The target was a heme-degrading domain-containing protein from Alphaproteobacteria.

Target sequence: MTPTIETVKAEETALHIPTFHYDFAWKLGSLIRQKAAEQHHPVGIEIRHANDVVFATLLPGATIDNFGWTRRKCAVVHRFHRSSLRVRLEAEAKGYDFNAKFGLPVADYVASGGGFPLILREGTLVGSVAVSGLPDVQDHALIVESLRELLGN

Starting nanobody, numbered sequentially along the chain: QVQLVESGGGLVQPGGSLRLSCAASGFPFFKFYMNWVRQPPGKGLEWVSDIASSGSLTTYADSVEGRFTIIRDNDKKMVYLQMTSLKTEDTAVYYCARGFVPSDPEEIEKLLAYEGQGTQVTVSS

Here is the predicted structure of the unmutated complex.
């Protein structure tokens, strides 16, 4: 299925988390790593509590450059309270250059799928999770599949 | 409807072994992270162990690591807890649970949906 703005919005709402603490970050990051490793995906994975990294790893075949991407995807999540895929799809639907429209440096922000907000069920954004190393829809899907398993959705 | 049915508990001496079983039905078991939690007498819930849907990623509470093994059989929709070297402090009612369960006792009640009655493990001489 090709993601749409509507399907990505529905995913974000359905995957609000019941709590956030570092056990949750560890289990989410480890599950993403397991799913990526099973498919031999050369990805980087990063989870942030607010602006601070609390989980980071590179799978075989990934490079340090992947953390440049995960950092910039997380920055988009924190700025817009949305997945970086949704931000990309919104920019495409309305026909604007994301970085130019919002005055955001390309060195710090990227509208590419694979960043996802960690939002408590009451609506508070507490962090973010990002994956880099695949086509952006696949980076996004890896996060969504892992959250669905962990949350029982 | 979702059902989790725990069994295999009993009375055992310190140093003994037991294997707990959890039969799952009414949901797509193969998609779910699964857990064992326990409630010692007069105390709150304590997370024990979990296992990812594939069966290959497991974690354990420090108090049981090296003594307990969590296993799942997706074809039979079963989760097991193999317990060895049992201690008196392992005495508790044991429950299985689906999805994420935090290790913080205050958080467990927000997340844990009891679908089963649990199974009693008593370790005493």
């Amino acid at each position: 299925m090709t993601p749409t703005i509507e399907t990505v919005k529905a995913e974000e709402t359905a995957l609000h988390i019941p709590t956030f603490h570092y056990d949750f970050a560890w289990k989410l990051g480890s599950l993403i790593r397991q799913k990526a490793a099973e498919q031999h995906h050369p990805v980087g994975i990063e989870i942030r509590h607010a602006n601070d990294v609390v989980f980071a790893t590179l799978l075989p075949g990934a490079t340090i450059d992947n953390f440049g991407w995960t950092r910039r995807k997380c920055a988009v999540v924190h700025r817009f309270h949305r997945s970086s895929l949704r931000v990309r799809l919104e920019a495409e639907a309305k026909g604007y250059d994301f970085n130019a429209k919002f005055g955001l440096p390309v060195a710090d922000y990227v509208a590419s799928g694979g960043g996802f907000p960690l939002i408590l069920r009451e609506g508070t954004l507490v962090g973010s999770v990002a994956v880099s190393g695949l086509p952006d829809v696949q980076d996004h899907a890896l996060i969504v599949e892992s959250l669905r398993e962990l949350l029982g959705n | 409807q979702v059902q989790l049915v725990e069994s295999g508990g009993g009375l055992v001496q310190p140093g003994g072994s037991l294997r707990l079983s959890c039969a799952a039905s009414g949901f797509p078991f193969f998609k779910f992270y699964m857990n064992w939690v326990r409630q010692p007498p007069g105390k709150g819930l304590e997370w024990v162990s979990d296992i990812a849907s594939s069966g290959s990623l497991t974690t354990y509470a420090d108090s049981v690591e090296g003594r307990f093994t969590i296993i799942r059989d997706n074809d039979k929709k079963m989760v097991y807890l193999q317990m060895t070297s049992l201690k008196t402090e392992d005495t508790a009612v044991y429950y299985c649970a689906r999805g994420f369960v935090p290790s913080d006792p205050e958080e467990i009640e927000k997340l844990l949906a009891y679908e089963g009655q649990g199974t009693q493990v008593t370790v005493s001489s």

All structures and effects on binding described here were computed, and none was tested experimentally.

The first variant changed binder tyrosine 33 to asparagine. The tyrosine lay against target Leu31, Glu149 and Leu150. With this substitution, predicted binding fell sharply. No reliable bound arrangement emerged, probably because a small polar amide could not replace the ring against two leucines. The starting design was kept.

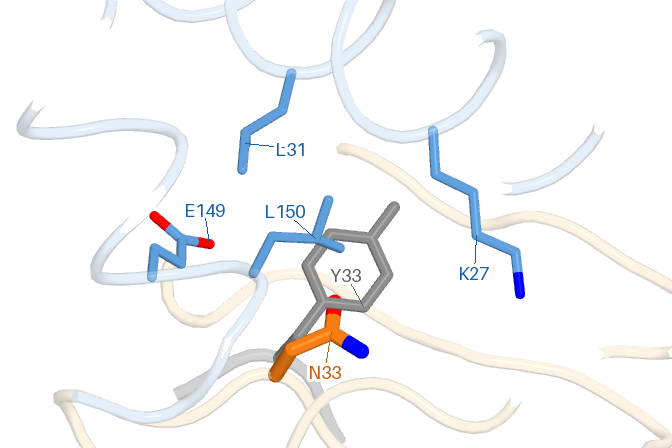
Binder tyrosine 33 (gray) to asparagine (orange), with target Lys27, Leu31, Glu149 and Leu150 in blue. In every panel, a dashed line is a polar contact in that particular model; only those that persist from model to model count as bonds in the text.

Serine 53 to asparagine altered a binder residue that made two hydrogen bonds to target Glu149, one involving backbone. The prediction was a large setback. The nanobody could not be placed with confidence, suggesting that these bonds depended on the short reach of serine.

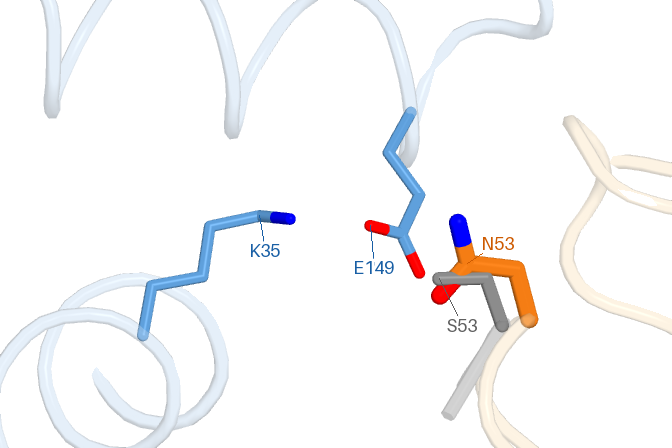
Binder serine 53 to asparagine, with target Lys35 and Glu149.

The next variant combined tyrosine 33 to leucine with serine 103 to arginine. The tyrosine contacted target Leu31, Glu149 and Leu150, while the serine only grazed His21 and Asp23. The pair left the nanobody a stronger predicted binder and gave the best design so far. Leu33 rested against target Glu149 and made a backbone hydrogen bond to it. Arg103 formed a salt bridge with target Asp23, although it lay near the like charge of Lys27. Binder Phe32 and Arg98 also gained contacts with target Asn153 and Gly152, respectively. Either substitution could have produced the gain, and both were carried forward.

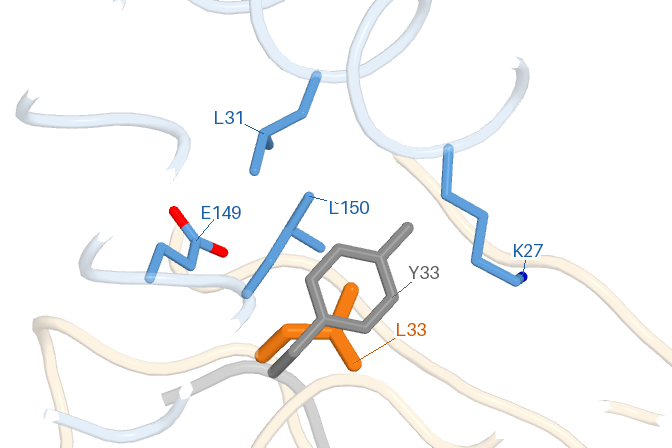
Binder tyrosine 33 to leucine, with target Lys27, Leu31, Glu149 and Leu150.

Glycine 99 to arginine added a side chain where the binder lightly brushed target Glu149, Leu150 and Gly152. Once it was applied, predicted binding dropped far below that of the best design so far. No dependable complex was obtained, possibly because the position had no room for a long side chain.

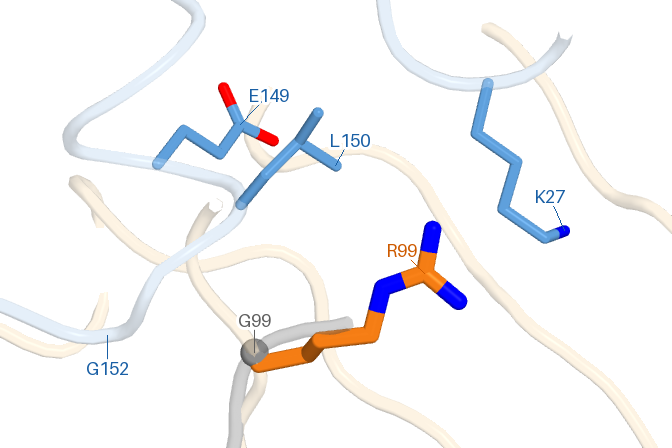
Binder glycine 99 to arginine, overlaid on the earlier pose, with target Lys27, Glu149, Leu150 and Gly152.

Serine 56 to threonine modified a binder residue hydrogen-bonded to target Gln34. The computed change was roughly neutral and was not retained. Thr56 kept the bond, presumably because it also carries a hydroxyl, while binder Phe100 lost a contact with target His21.

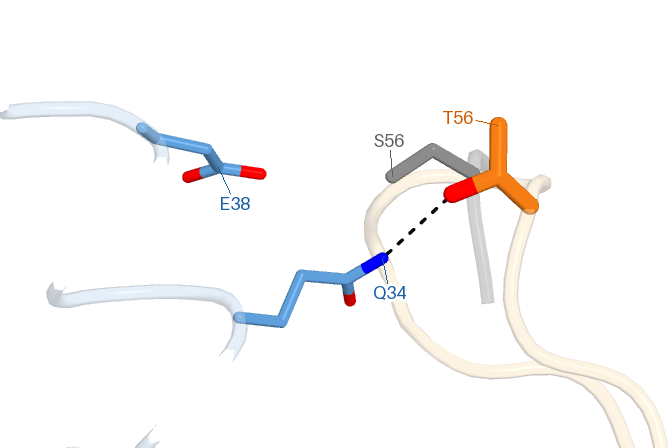
Binder serine 56 to threonine, with target Gln34 and Glu38.

Aspartate 50 to glutamine replaced the binder's salt-bridge partner for target Lys27. It left the nanobody a much weaker predicted binder. The model gave no convincing binding mode, consistent with a need for negative charge opposite the lysine.

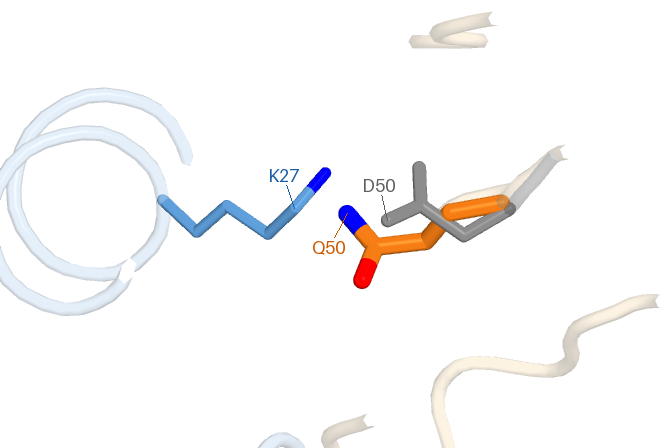
Binder aspartate 50 to glutamine, overlaid on the earlier pose, with target Lys27.

Phenylalanine 32 to isoleucine changed a binder residue lying against target Glu149, Gly152 and Asn153. With isoleucine in place, predicted binding rose, and this variant became the best design so far. Ile32 kept the contacts with Gly152 and Asn153 but not Glu149. Elsewhere, target His21 gained a hydrogen bond with binder Glu107 and lost its contact with binder Pro102. The smaller hydrophobic side chain may have fitted the end of the target chain better.

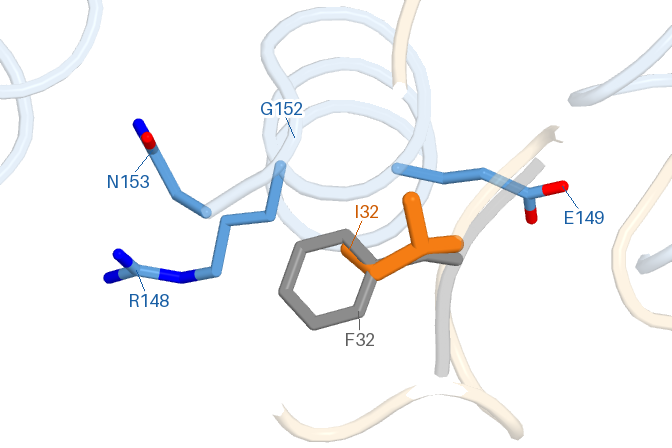
Binder phenylalanine 32 to isoleucine, with target Arg148, Glu149, Gly152 and Asn153.

Leucine 33 to alanine was then paired with serine 53 to proline. Both binder residues had been hydrogen-bonded to target Glu149, and the leucine also leaned on it. Together the substitutions amounted to a major predicted setback, with no trustworthy placement on the target. Alanine offers less packing surface, and proline has neither a hydroxyl nor a backbone NH, so either could have been responsible.

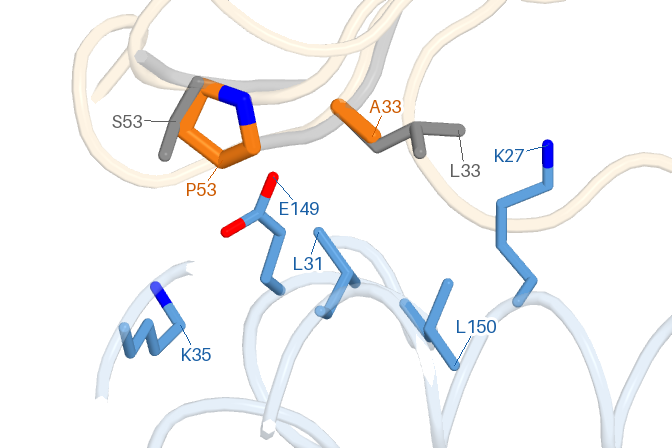
Binder leucine 33 to alanine and serine 53 to proline, overlaid on the earlier pose, with target Leu31, Lys35, Glu149 and Leu150.

Another variant joined leucine 33 to arginine with glycine 99 to tyrosine. The leucine engaged target Glu149, and the glycine skimmed Glu149, Leu150 and Gly152. The pair made the nanobody a far weaker binder in the prediction. Its bound position was uncertain, perhaps because two large side chains crowded the same stretch of target, but their effects were not separated.

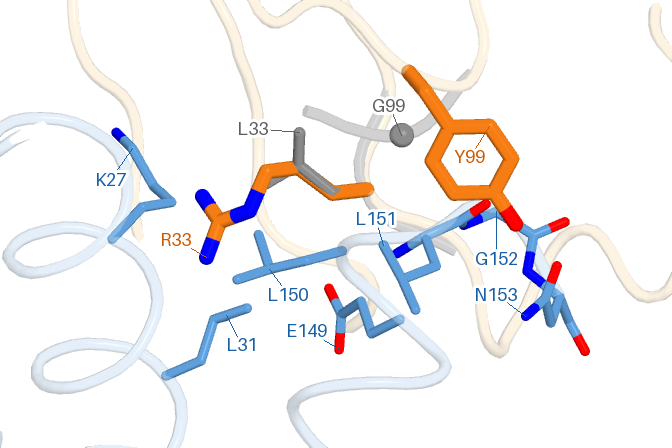
Binder leucine 33 to arginine and glycine 99 to tyrosine, overlaid on the earlier pose, with target Lys27, Leu31 and Glu149 through Asn153.

Glutamate 107 to leucine replaced a binder residue hydrogen-bonded to target His21. With this substitution, predicted binding stayed about level, and glutamate was kept. Leu107 lay against the same histidine, so nonpolar contact may have compensated for the lost bond.

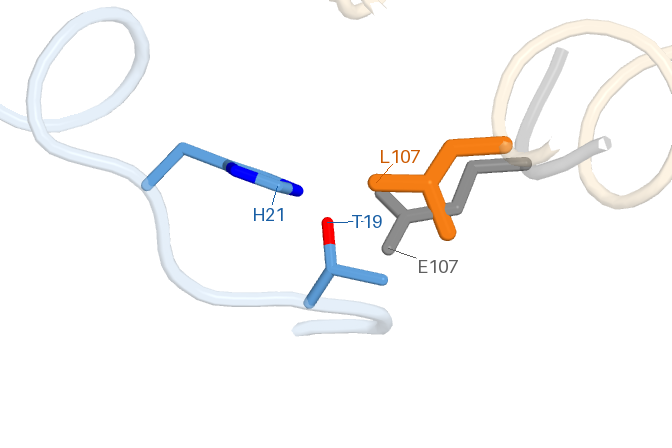
Binder glutamate 107 to leucine, with target Thr19 and His21.

Phenylalanine 100 to tryptophan enlarged a binder ring that contacted target Thr19, Asp23, Phe24, Lys27 and Leu150. The residue also shared a main-chain hydrogen bond with Leu150. The prediction was an improvement, and this variant became the best design so far. Trp100 kept the bond and every contact except Thr19. Binder Leu33 now bonded backbone to backbone with target Glu149, and binder Leu57 reached target Leu31, although Arg103 lost its salt bridge to target Asp23. The broader ring probably filled the site more completely.

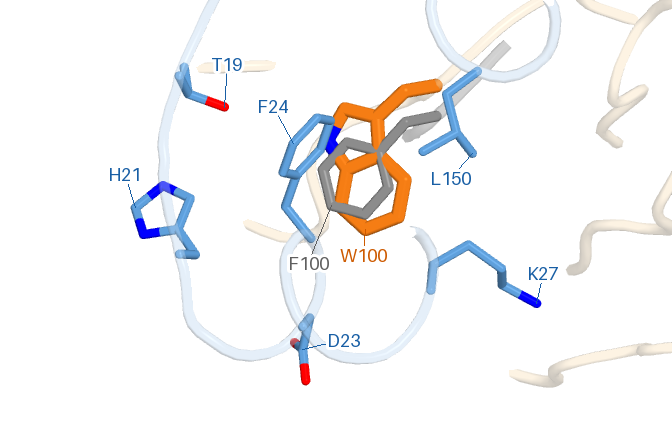
Binder phenylalanine 100 to tryptophan, with target Thr19, His21, Asp23, Phe24, Lys27 and Leu150.

Tryptophan 100 to histidine exchanged the ring now set against target Asp23, Phe24, Lys27 and Leu150. It left a weaker predicted binder. His100 retained Phe24, Leu150 and the main-chain bond but lost Asp23 and Lys27. Binder Leu57 slipped off target Leu31, while binder Arg103 regained its salt bridge. The smaller, more polar ring apparently covered too little of the site.

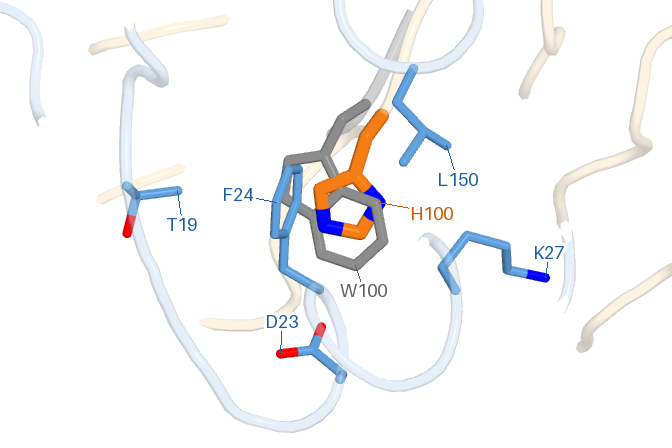
Binder tryptophan 100 to histidine, with target Thr19, Asp23, Phe24, Lys27 and Leu150.

Isoleucine 32 to aspartate changed the binder side chain resting on target Gly152 and Asn153. When it was applied, predicted binding went down. Asp32 made only marginal contact with target Glu149 and Gly152, and binder Leu57 lost target Gln34. Reduced packing and a negative charge near Glu149 were both plausible causes.

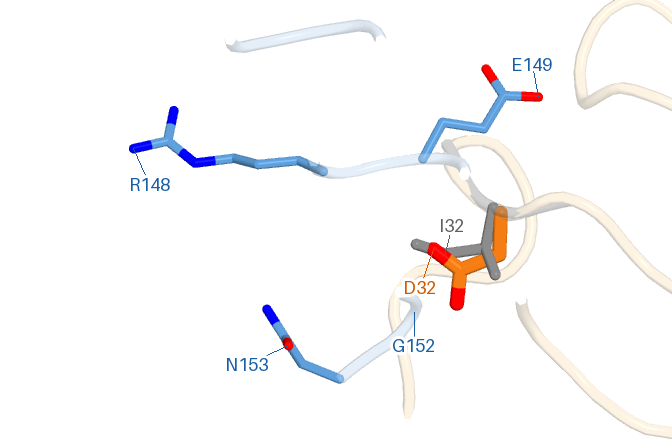
Binder isoleucine 32 to aspartate, with target Arg148, Glu149, Gly152 and Asn153.

Threonine 58 to glutamine was tested with arginine 98 to alanine. The threonine scarcely reached target Lys27, whereas the arginine hydrogen-bonded to the backbone of target Gly152. The computed result was a setback. Neither new residue held a consistent target contact. Binder Ser54 and Ser56 gained hydrogen bonds to target Glu38, but binder Leu57 lost target Leu31 and Gln34. Loss of the arginine's bond may have contributed, though no variant isolated it.

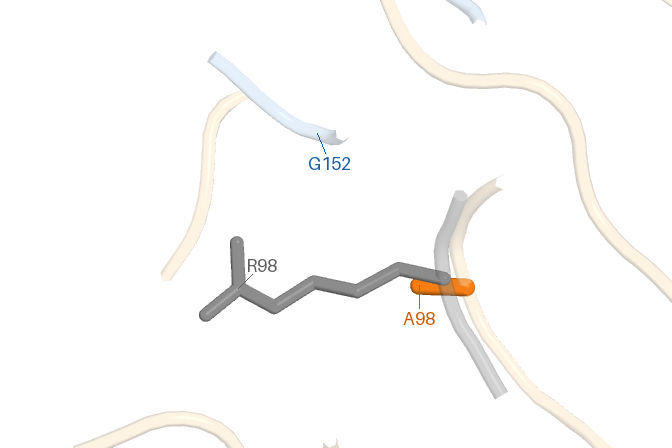
Binder arginine 98 to alanine, with target Gly152.

Aspartate 50 to glutamine was tried again, now in the binder carrying Ile32 and Trp100, where the aspartate still paired with target Lys27. It again left a far weaker predicted binder with no well-defined complex. The intervening gains apparently could not make up for the missing charge.

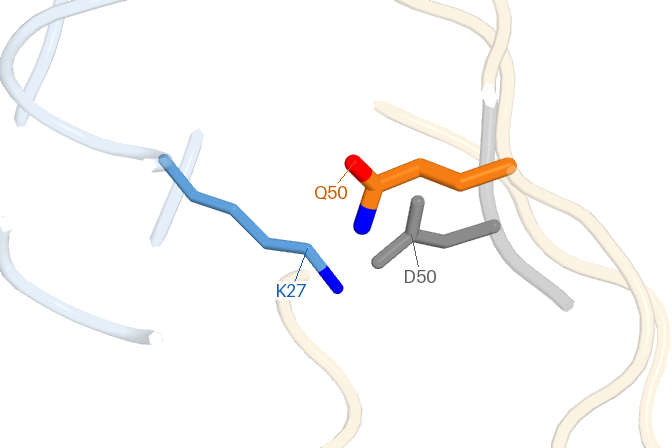
Binder aspartate 50 to glutamine, with target Lys27.

Alanine 52 to histidine altered a binder residue in slight contact with target Leu31, Gln34 and Glu149. With histidine there, predicted binding fell steeply. His52 settled against target Leu31 and Gln34, and binder Arg103 recovered its salt bridge, but binder Leu57 lost target Ser30 and Leu31. The ring may have displaced Leu57 from this helix.

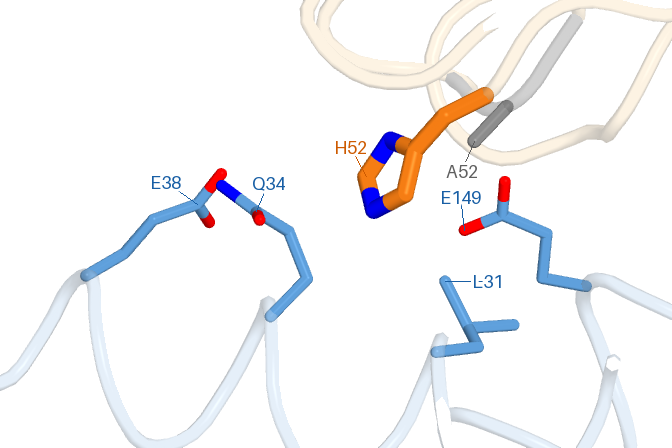
Binder alanine 52 to histidine, with target Leu31, Gln34, Glu38 and Glu149.

The best design overall carried phenylalanine 32 to isoleucine, tyrosine 33 to leucine, phenylalanine 100 to tryptophan and serine 103 to arginine. It was predicted to bind far better than the starting nanobody, and its interface was modeled with confidence.

Final sequence: QVQLVESGGGLVQPGGSLRLSCAASGFPFFKILMNWVRQPPGKGLEWVSDIASSGSLTTYADSVEGRFTIIRDNDKKMVYLQMTSLKTEDTAVYYCARGWVPRDPEEIEKLLAYEGQGTQVTVSS

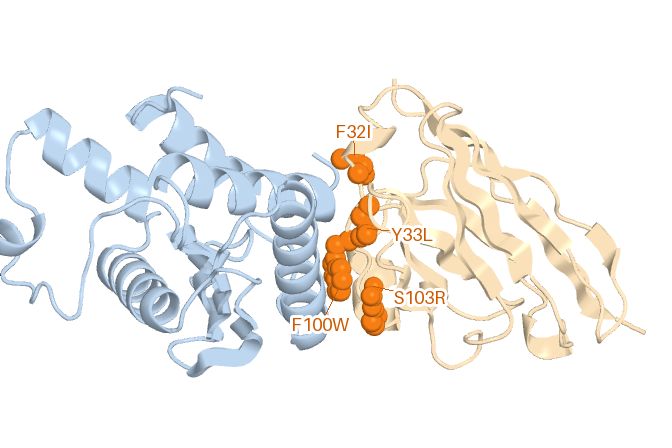
The final complex, with the target in pale blue, the binder in pale orange and the side chains that differ from the start as orange spheres.

The predictions favored a large aromatic residue at binder position 100, against target Asp23, Phe24, Lys27 and Leu150, with tryptophan ahead of both phenylalanine and histidine. They also favored aspartate at 50 opposite target Lys27, serine at 53 bonded to target Glu149, and hydrophobic residues at 32 and 33 along the end of the target chain. Isoleucine did best at 32, whereas leucine at 33 was introduced only together with Arg103, whose salt bridge appeared dispensable. In the final model, binder Ser54, Ser56 and Leu57 held the target helix around Gln34, and binder Arg98 bonded to target Gly152. Threonine at 56 and leucine at 107 were tolerated without benefit.

The predictions disfavored neutralizing binder position 50, placing aspartate at 32 or asparagine at 33 or 53, and adding bulk at Ala52 or Gly99. Those two small binder residues made little contact with the target, but they appeared to have little room to grow.